How does a protein take hold of a surface where oily side chains lie among charged and polar ones? Covering hydrocarbon usually pays, but each polar group stripped of water needs a new partner. That is the problem posed by a largely helical, methionine-rich site on a SpoIIAA-like protein from Kordiimonas, and our binder is a nanobody. Every structure and binding effect here is inferred by computation, not observed in an experiment.

The target sequence is: MAIDLTWMDDCVEVHVDGDFPNQMVAMNKAITGDPRHKKISRMLINALDADHFYADDHLVGTMAEMDVMAYDGAPRMRLAVVTDNPKMAGIVQTYAAHYESLKPGAVVSKVFDNLAEARVWLRT

The starting nanobody is: QVQLQESGGGSVQAGGSLKLSCAASGRTSIGDGVGWFRQAPGQDREFVATILWKGSTFYADSVKGRFTISRDNAKNTGYLQMNSLKPEDTAVYYCAAASQRYRGFFGLFEYWGQGTQVTVSS

Co-folded model of the target and the binder:
Amino acid sequence: MAIDLTWMDDCVEVHVDGDFPNQMVAMNKAITGDPRHKKISRMLINALDADHFYADDHLVGTMAEMDVMAYDGAPRMRLAVVTDNPKMAGIVQTYAAHYESLKPGAVVSKVFDNLAEARVWLRT
Amino acid sequence: QVQLQESGGGSVQAGGSLKLSCAASGRTSIGDGVGWFRQAPGQDREFVATILWKGSTFYADSVKGRFTISRDNAKNTGYLQMNSLKPEDTAVYYCAAASQRYRGFFGLFEYWGQGTQVTVSS
């Protein structure tokens, strides 16, 4: 199973084609192990091809708490998540709300249904 | 090489109780968090409960008030106390151990056990 990451300046793009969110464990591990991760301030998660979906509101609270702890001292982040699945979009928005509650202003996030709009937004 | 091992599964009548254990070994630690998931035949894997490093707990609505997650860091072991069991709790239960060392989003559980069967008869 290949890790599908694309690095561009201060942005990393992640392509999920399997079990979201579990596939993100491998992606985050690969990102952390690459020295470029220290300078990223933008991330795109392309979840258009994701096929498993088991997250709920309680699990996303857990994810947000763990992720807040992992971002000690990191630059402010812009996060775009691309999905055409309305349930997945709702879960992402719930995650973002939990994250904002725990660490206000650390991550600015938005959900999109196409890659082009997401990439434009990440540059702003 | 199994890093997490579940035990305590079995068969019980509705209304009964079971306590599952998740023993971590080797380099695997439950100190960053432990979670329980379950999967019934023909169903997607479903979140049950988690306890994080500071003691924060989260439960699925379907088990809240009936199940209690805990851990013993000295024994590197997580637990799931399951009370007032119902036939719909029948599933293979998996434990998972969190890692908070990776910079990113949505990733939570790095290590998974092989599962233990829980069967609740009506």

Numbering runs sequentially along each chain, without an antibody scheme. All replacements are in the binder, whose three variable loops are CDR1, CDR2 and CDR3. Each mutant is made from, and compared with, the best design so far, the incumbent.

If we make F105P/G107A in CDR3, do we lose affinity? Prediction: yes, affinity falls steeply, and the starting design stays. Binder Phe105 lies against a hydrophobic patch including target Met43, Leu79 and Tyr95, while binder Gly107 only grazes the site. The mutant cannot be placed reliably, and we cannot divide the blame between its replacements.

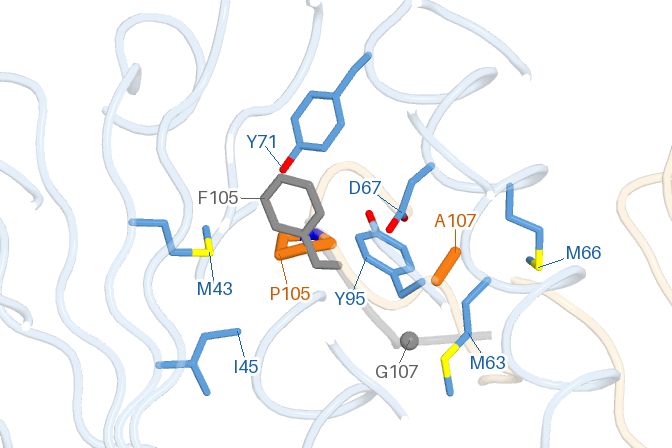
F105P/G107A near target Met43, Asp67 and Tyr95, with old side chains gray, new ones orange and target residues blue. In every panel, a dashed line is a polar contact in that particular model; a bond that most other predictions lack is treated as absent in the text.

Does L108F give the target a stronger partner than the incumbent? Prediction: yes, a far stronger one, which becomes the incumbent. In CDR3, Leu108 touches target Leu59, Thr62, Met63 and Met66. Phenylalanine keeps target Leu59 and Met63 and trades the others for Pro21, Asn22, Val25 and Tyr54. The backbones of binder Phe106 and Gly107 also gain hydrogen bonds to target Tyr95 and Asp67, respectively, so the benefit may lie partly in how the whole loop settles.

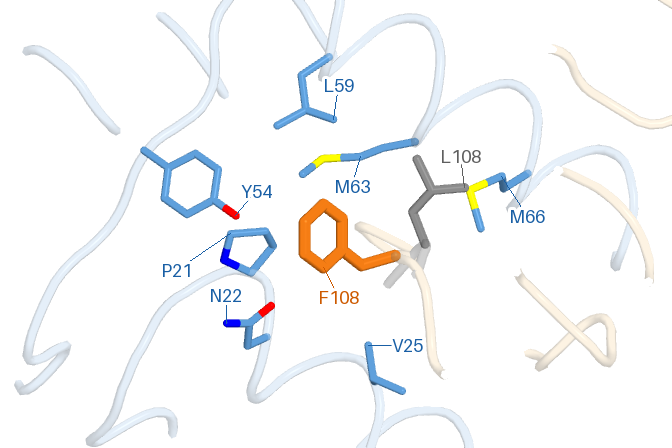
L108F among target Pro21, Val25, Leu59 and Met63.

Is complex formation favoured or disfavoured by W53F/G107Y? Prediction: strongly disfavoured, so neither replacement is kept. Either ring at CDR2 position 53 rests on target Met69. Binder Tyr107 reaches target Met66 but lacks glycine's backbone hydrogen bond to target Asp67. Depriving a carboxylate of a partner could be costly, though the pair does not isolate that effect.

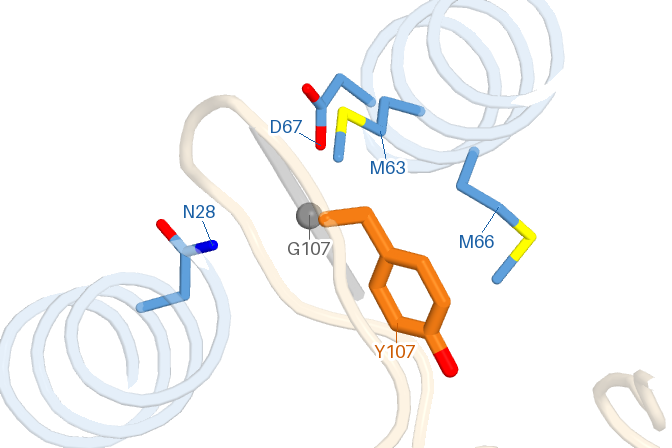
G107Y beside target Met66 and Asp67.

Can you tell me how binding shifts, if at all, with G107L? Prediction: it shifts sharply downward, and the incumbent stands. Binder Gly107 bonds through its backbone to target Asp67, whereas the leucine mutant has no dependable bound structure. With the main chain so close to the target, there is probably little room for a bulky side chain.

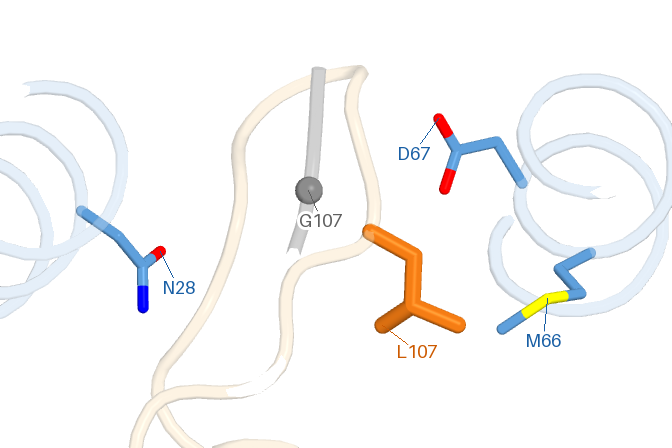
G107L with target Asn28, Met66 and Asp67.

Does R103Y/F105K reduce the binder's affinity for the target? Prediction: yes, it reduces it greatly, and we discard both. In CDR3, Arg103 makes a backbone hydrogen bond to target Thr32 and leans on target His37, while binder Phe105 occupies its hydrophobic patch. Burying lysine's charge there would plausibly be expensive, but the mutant's placement is too uncertain to tell.

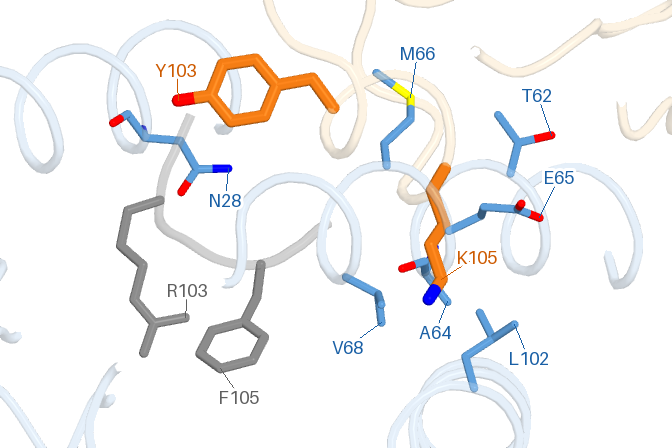
R103Y/F105K laid onto the incumbent's pose, with target Asn28, Glu65 and Met66.

If we make F58R/F105P, do we lose affinity? Prediction: no, we gain it, and we have a new incumbent. In CDR2, Arg58 retains phenylalanine's contacts with target Gly61 and Thr62, adding target His58 and a salt bridge to Glu65. Binder Pro105 covers less of the hydrophobic patch but still meets target Met43, Leu79 and Tyr95. The salt bridge is a tempting explanation, although neither replacement is tested alone. Notice that proline, part of an earlier losing pair, is acceptable in this setting.

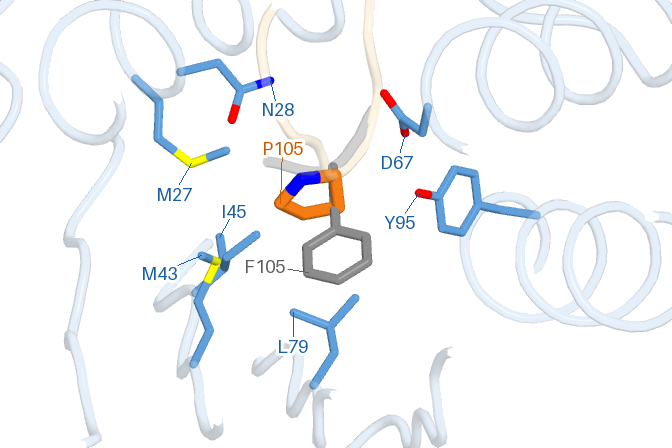
F105P against target Met43, Leu79 and Tyr95.

Could you check whether F108T/E110D gives the target a stronger partner? Prediction: no, a roughly equivalent one, and the incumbent remains. In CDR3, Thr108 touches only target Met24 and Val25, and the shorter Asp110 loses glutamate's salt bridge to target Lys29. Binder Arg103 picks up target Tyr71, but the contacts do not really explain why these losses cost so little.

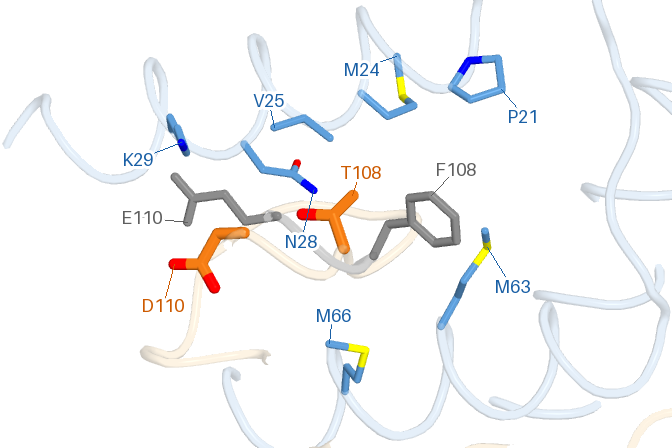
F108T/E110D near target Met24, Val25 and Lys29.

Is complex formation favoured or disfavoured by T28V? Prediction: favoured, and valine is carried forward. Neither residue at this CDR1 position keeps in contact with the target. Elsewhere, binder Tyr102 moves from target Lys29 and Thr32 to Ile31, and binder Arg103 gains a backbone hydrogen bond to target His37. The effect may be indirect; its route is unclear.

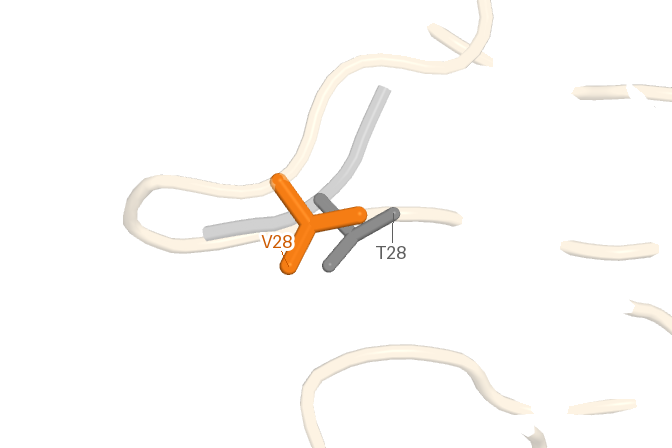
T28V, with no target residue near enough to draw.

How does binding shift, if at all, with A98L/F106H? Prediction: it shifts far downward, so we keep the incumbent. In CDR3, Ala98 merely brushes target Met66, but binder Phe106 nestles among target Phe20, Met24, Ile45, Met63 and Tyr95. No trustworthy complex emerges for the mutant. Polar histidine may suit that pocket poorly, though leucine's added bulk could also contribute.

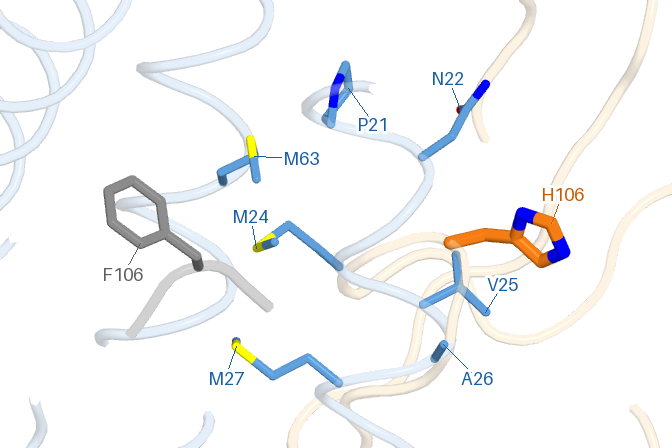
F106H overlaid on the incumbent's pose, near target Met24, Met27 and Met63.

Does F106Y reduce the binder's affinity? Prediction: yes, severely, and phenylalanine stays. One added hydroxyl is enough to leave the binder without a convincing position on the target. We can infer that the pocket around binder Phe106 offers that group too little space, no hydrogen-bonding partner, or both.

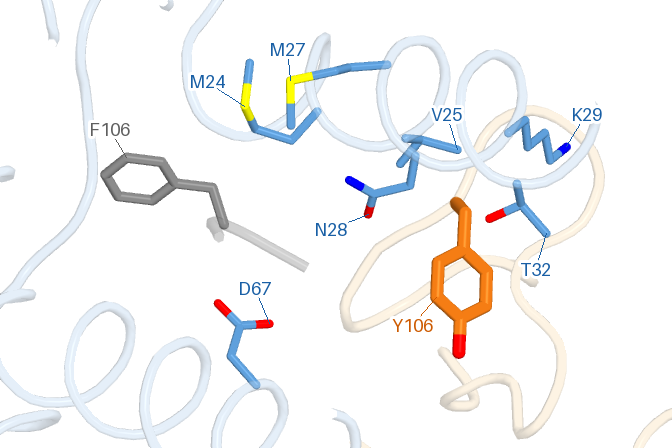
F106Y laid onto the incumbent's pose, with target Met24, Asn28 and Asp67.

If we make F108W, do we lose affinity? Prediction: yes, it falls a long way, and the incumbent holds. Tryptophan preserves the packing against target Pro21, Val25, Leu59 and Met63 and hydrogen-bonds to target Asn22. However, the backbone bond to target Asn28 disappears, as does the bond from binder Asp44 to target His52. Perhaps the larger ring pushes the binder out of register.

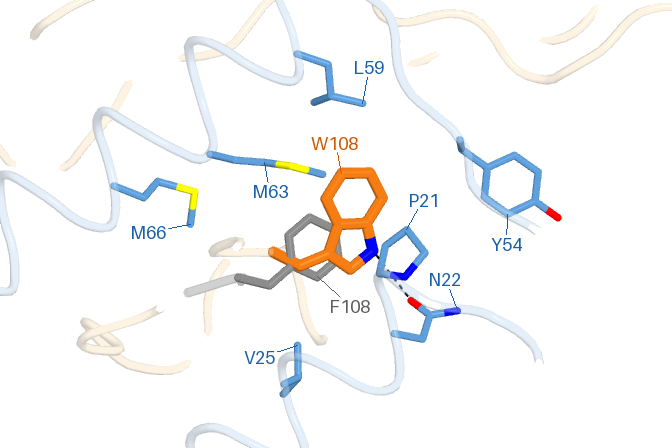
F108W among target Pro21, Asn22, Val25 and Leu59.

Would G104I give the target a stronger partner than the incumbent? Prediction: no, a weaker one, which we set aside. Gly104 in CDR3 hardly meets the target, whereas isoleucine presses against target Asn28, Ile31 and Met43. Meanwhile binder Tyr102 loses target Ile31, and binder Arg103 loses its backbone bond to target His37. The new packing seems to come at its neighbours' expense.

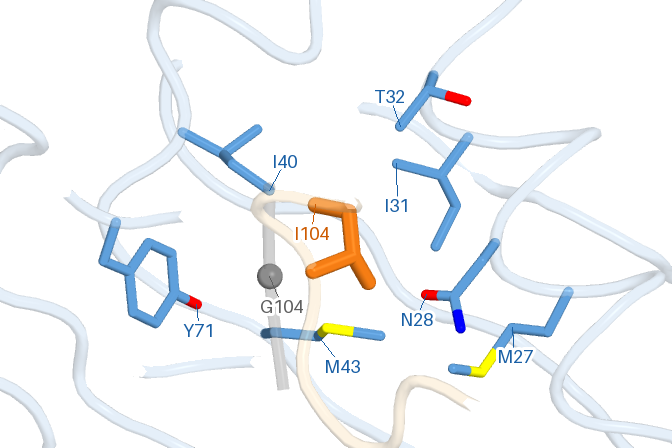
G104I beside target Asn28, Ile31 and Met43.

Is complex formation favoured or disfavoured by W53R/Q100L? Prediction: favoured, and this mutant takes over as incumbent. Binder Arg53 lies against target Met69, as tryptophan does. In CDR3, Gln100 only skims target Met69 and Ala70, while leucine settles onto target Met66 and Met69. Hydrocarbon against methionine is a plausible gain, but the credit belongs to the pair.

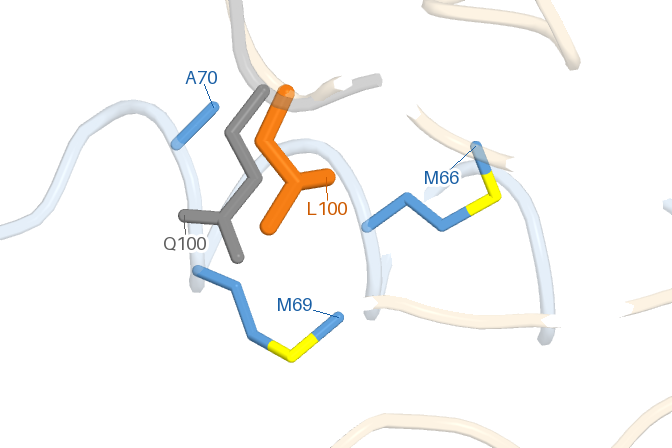
Q100L with target Met66, Met69 and Ala70.

Can you say how binding shifts, if at all, with F106N/F108G? Prediction: it shifts steeply downward, and both phenylalanines stay. The mutant, which cannot be positioned with confidence, puts a small amide in place of the pocket-filling ring and removes the ring covering target Val25 and Leu59. Lost hydrophobic burial is the likely cost.

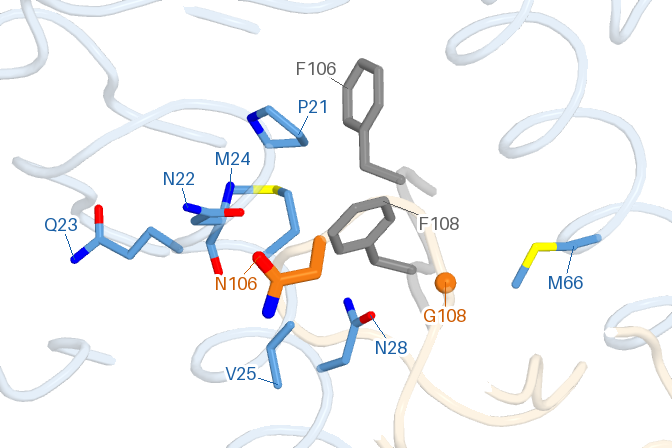
F106N/F108G overlaid on the incumbent's pose, near target Pro21, Met24 and Val25.

Does F109M/E110Y reduce affinity for the target? Prediction: yes, it reduces it greatly, and neither is adopted. In CDR3, Phe109 rests on target Thr62 and Met66, while binder Glu110 now scarcely reaches target Val25 and Lys29. Without a reliable mutant structure, we cannot tell whether losing one ring or adding the other does the harm.

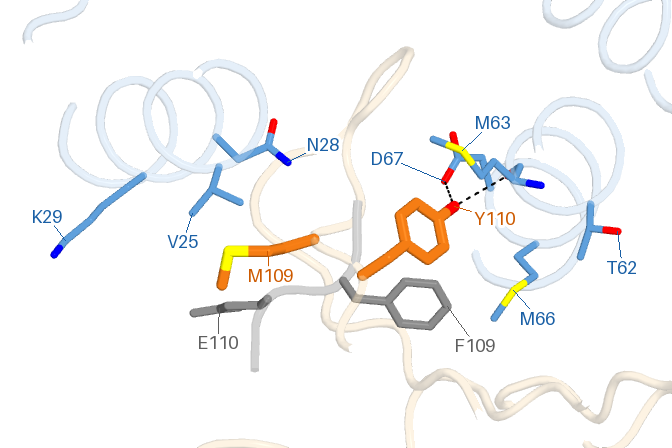
F109M/E110Y with target Val25, Lys29, Thr62 and Met66.

If we make F106D, do we lose affinity? Prediction: yes, a great deal, so the incumbent is unchanged. Binder Phe106 sits in its nonpolar pocket, here also touching target Val92, and the aspartate mutant yields no credible complex. A short carboxylate would presumably leave the pocket underfilled while paying heavily to shed its water.

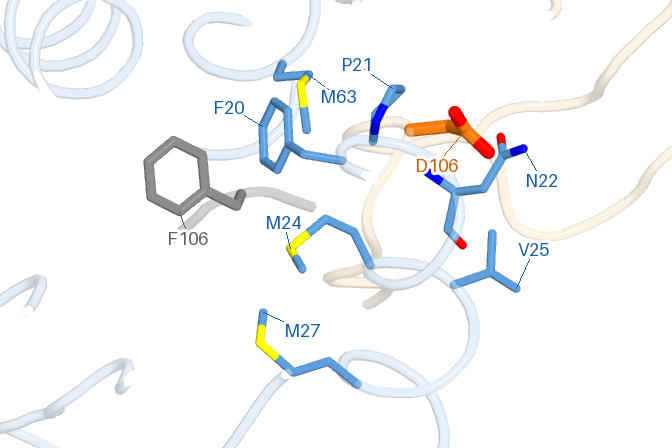
F106D laid onto the incumbent's pose, with target Phe20, Met24 and Met63.

Could you check whether R101H/G107S gives the target a stronger partner? Prediction: no, about an equal one, and we retain the incumbent. Either residue at CDR3 position 101 only grazes target Thr32 and His37. Binder Ser107 keeps the backbone bond to target Asp67, adds a side-chain bond to it and touches target Met66, while binder Phe106 loses target Val92. A small polar residue evidently can fit, so size alone is a doubtful explanation for the earlier result involving alanine.

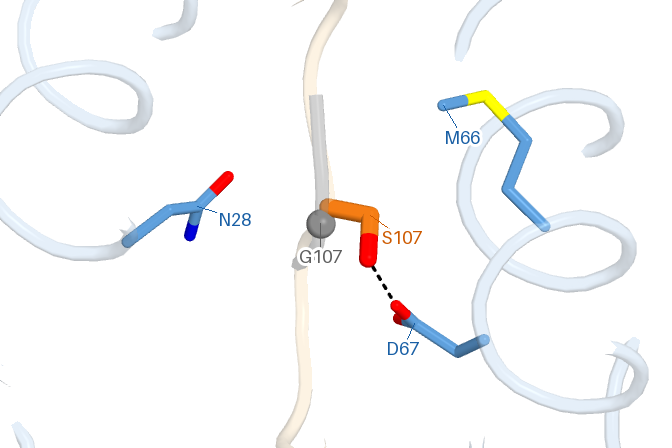
G107S beside target Asn28, Met66 and Asp67.

Is complex formation favoured or disfavoured by R103L/F106R? Prediction: heavily disfavoured, and the incumbent stays. Binder Arg103 contacts target His37 and Tyr71, and binder Phe106 fills the hydrophobic pocket; the mutant's contacts cannot be assigned reliably. A charge in that pocket is the likelier culprit, given the single replacements there, but R103L is not tested separately.

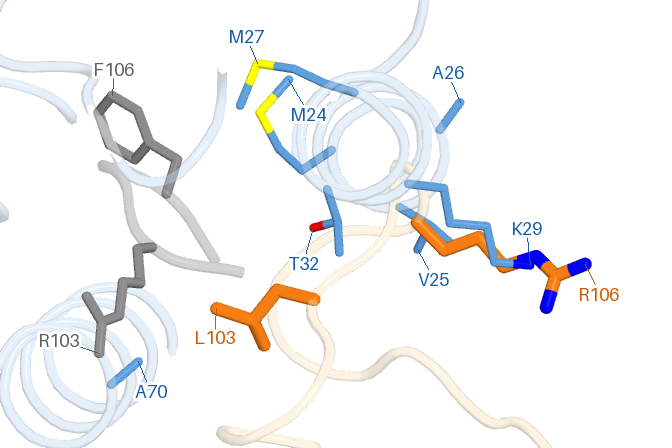
R103L/F106R overlaid on the incumbent's pose, near target Met24, Lys29 and Thr32.

The best design overall carries T28V/W53R/F58R/Q100L/F105P/L108F. It is predicted to bind far better than the starting nanobody, with a confidently modelled interface.

Its sequence is: QVQLQESGGGSVQAGGSLKLSCAASGRVSIGDGVGWFRQAPGQDREFVATILRKGSTRYADSVKGRFTISRDNAKNTGYLQMNSLKPEDTAVYYCAAASLRYRGPFGFFEYWGQGTQVTVSS

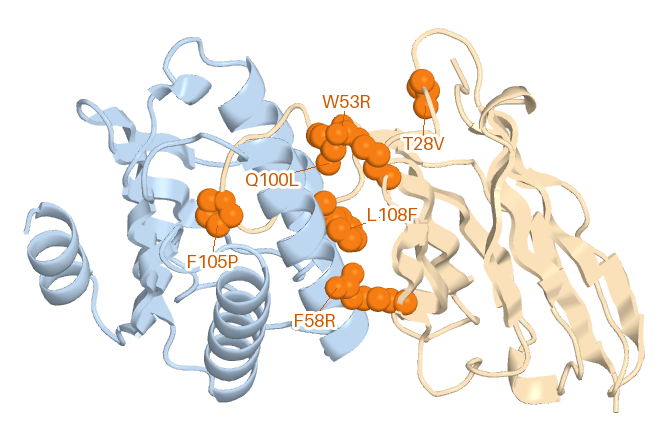
The whole final complex, with the target pale blue, the binder pale orange and side chains that differ from the start as orange spheres.

So what does this target want from a binder? The predictions favour, above all, phenylalanine at binder position 106, its ring in the hydrophobic pocket and its backbone bonded to target Asn28, Asp67 and Tyr95. Next door, binder position 107 does best with glycine or serine, preserving the bond to target Asp67. At binder position 108, phenylalanine is favoured over leucine and tryptophan, although threonine holds level when paired with E110D. Binder position 105 can cover its nonpolar patch with phenylalanine or, in a suitable setting, proline.

Around this core, the predictions favour designs with binder Arg58 opposite target Glu65, and binder Leu100 and Phe109 against target Met66, though each is judged only through paired replacements. Binder Val28 helps without steady contact. They argue against polar or charged replacements at binder position 106, even tyrosine, and against bulk at 104 or 107. Extra contact appears to be a poor bargain here when it costs CDR3 its backbone hydrogen bonds.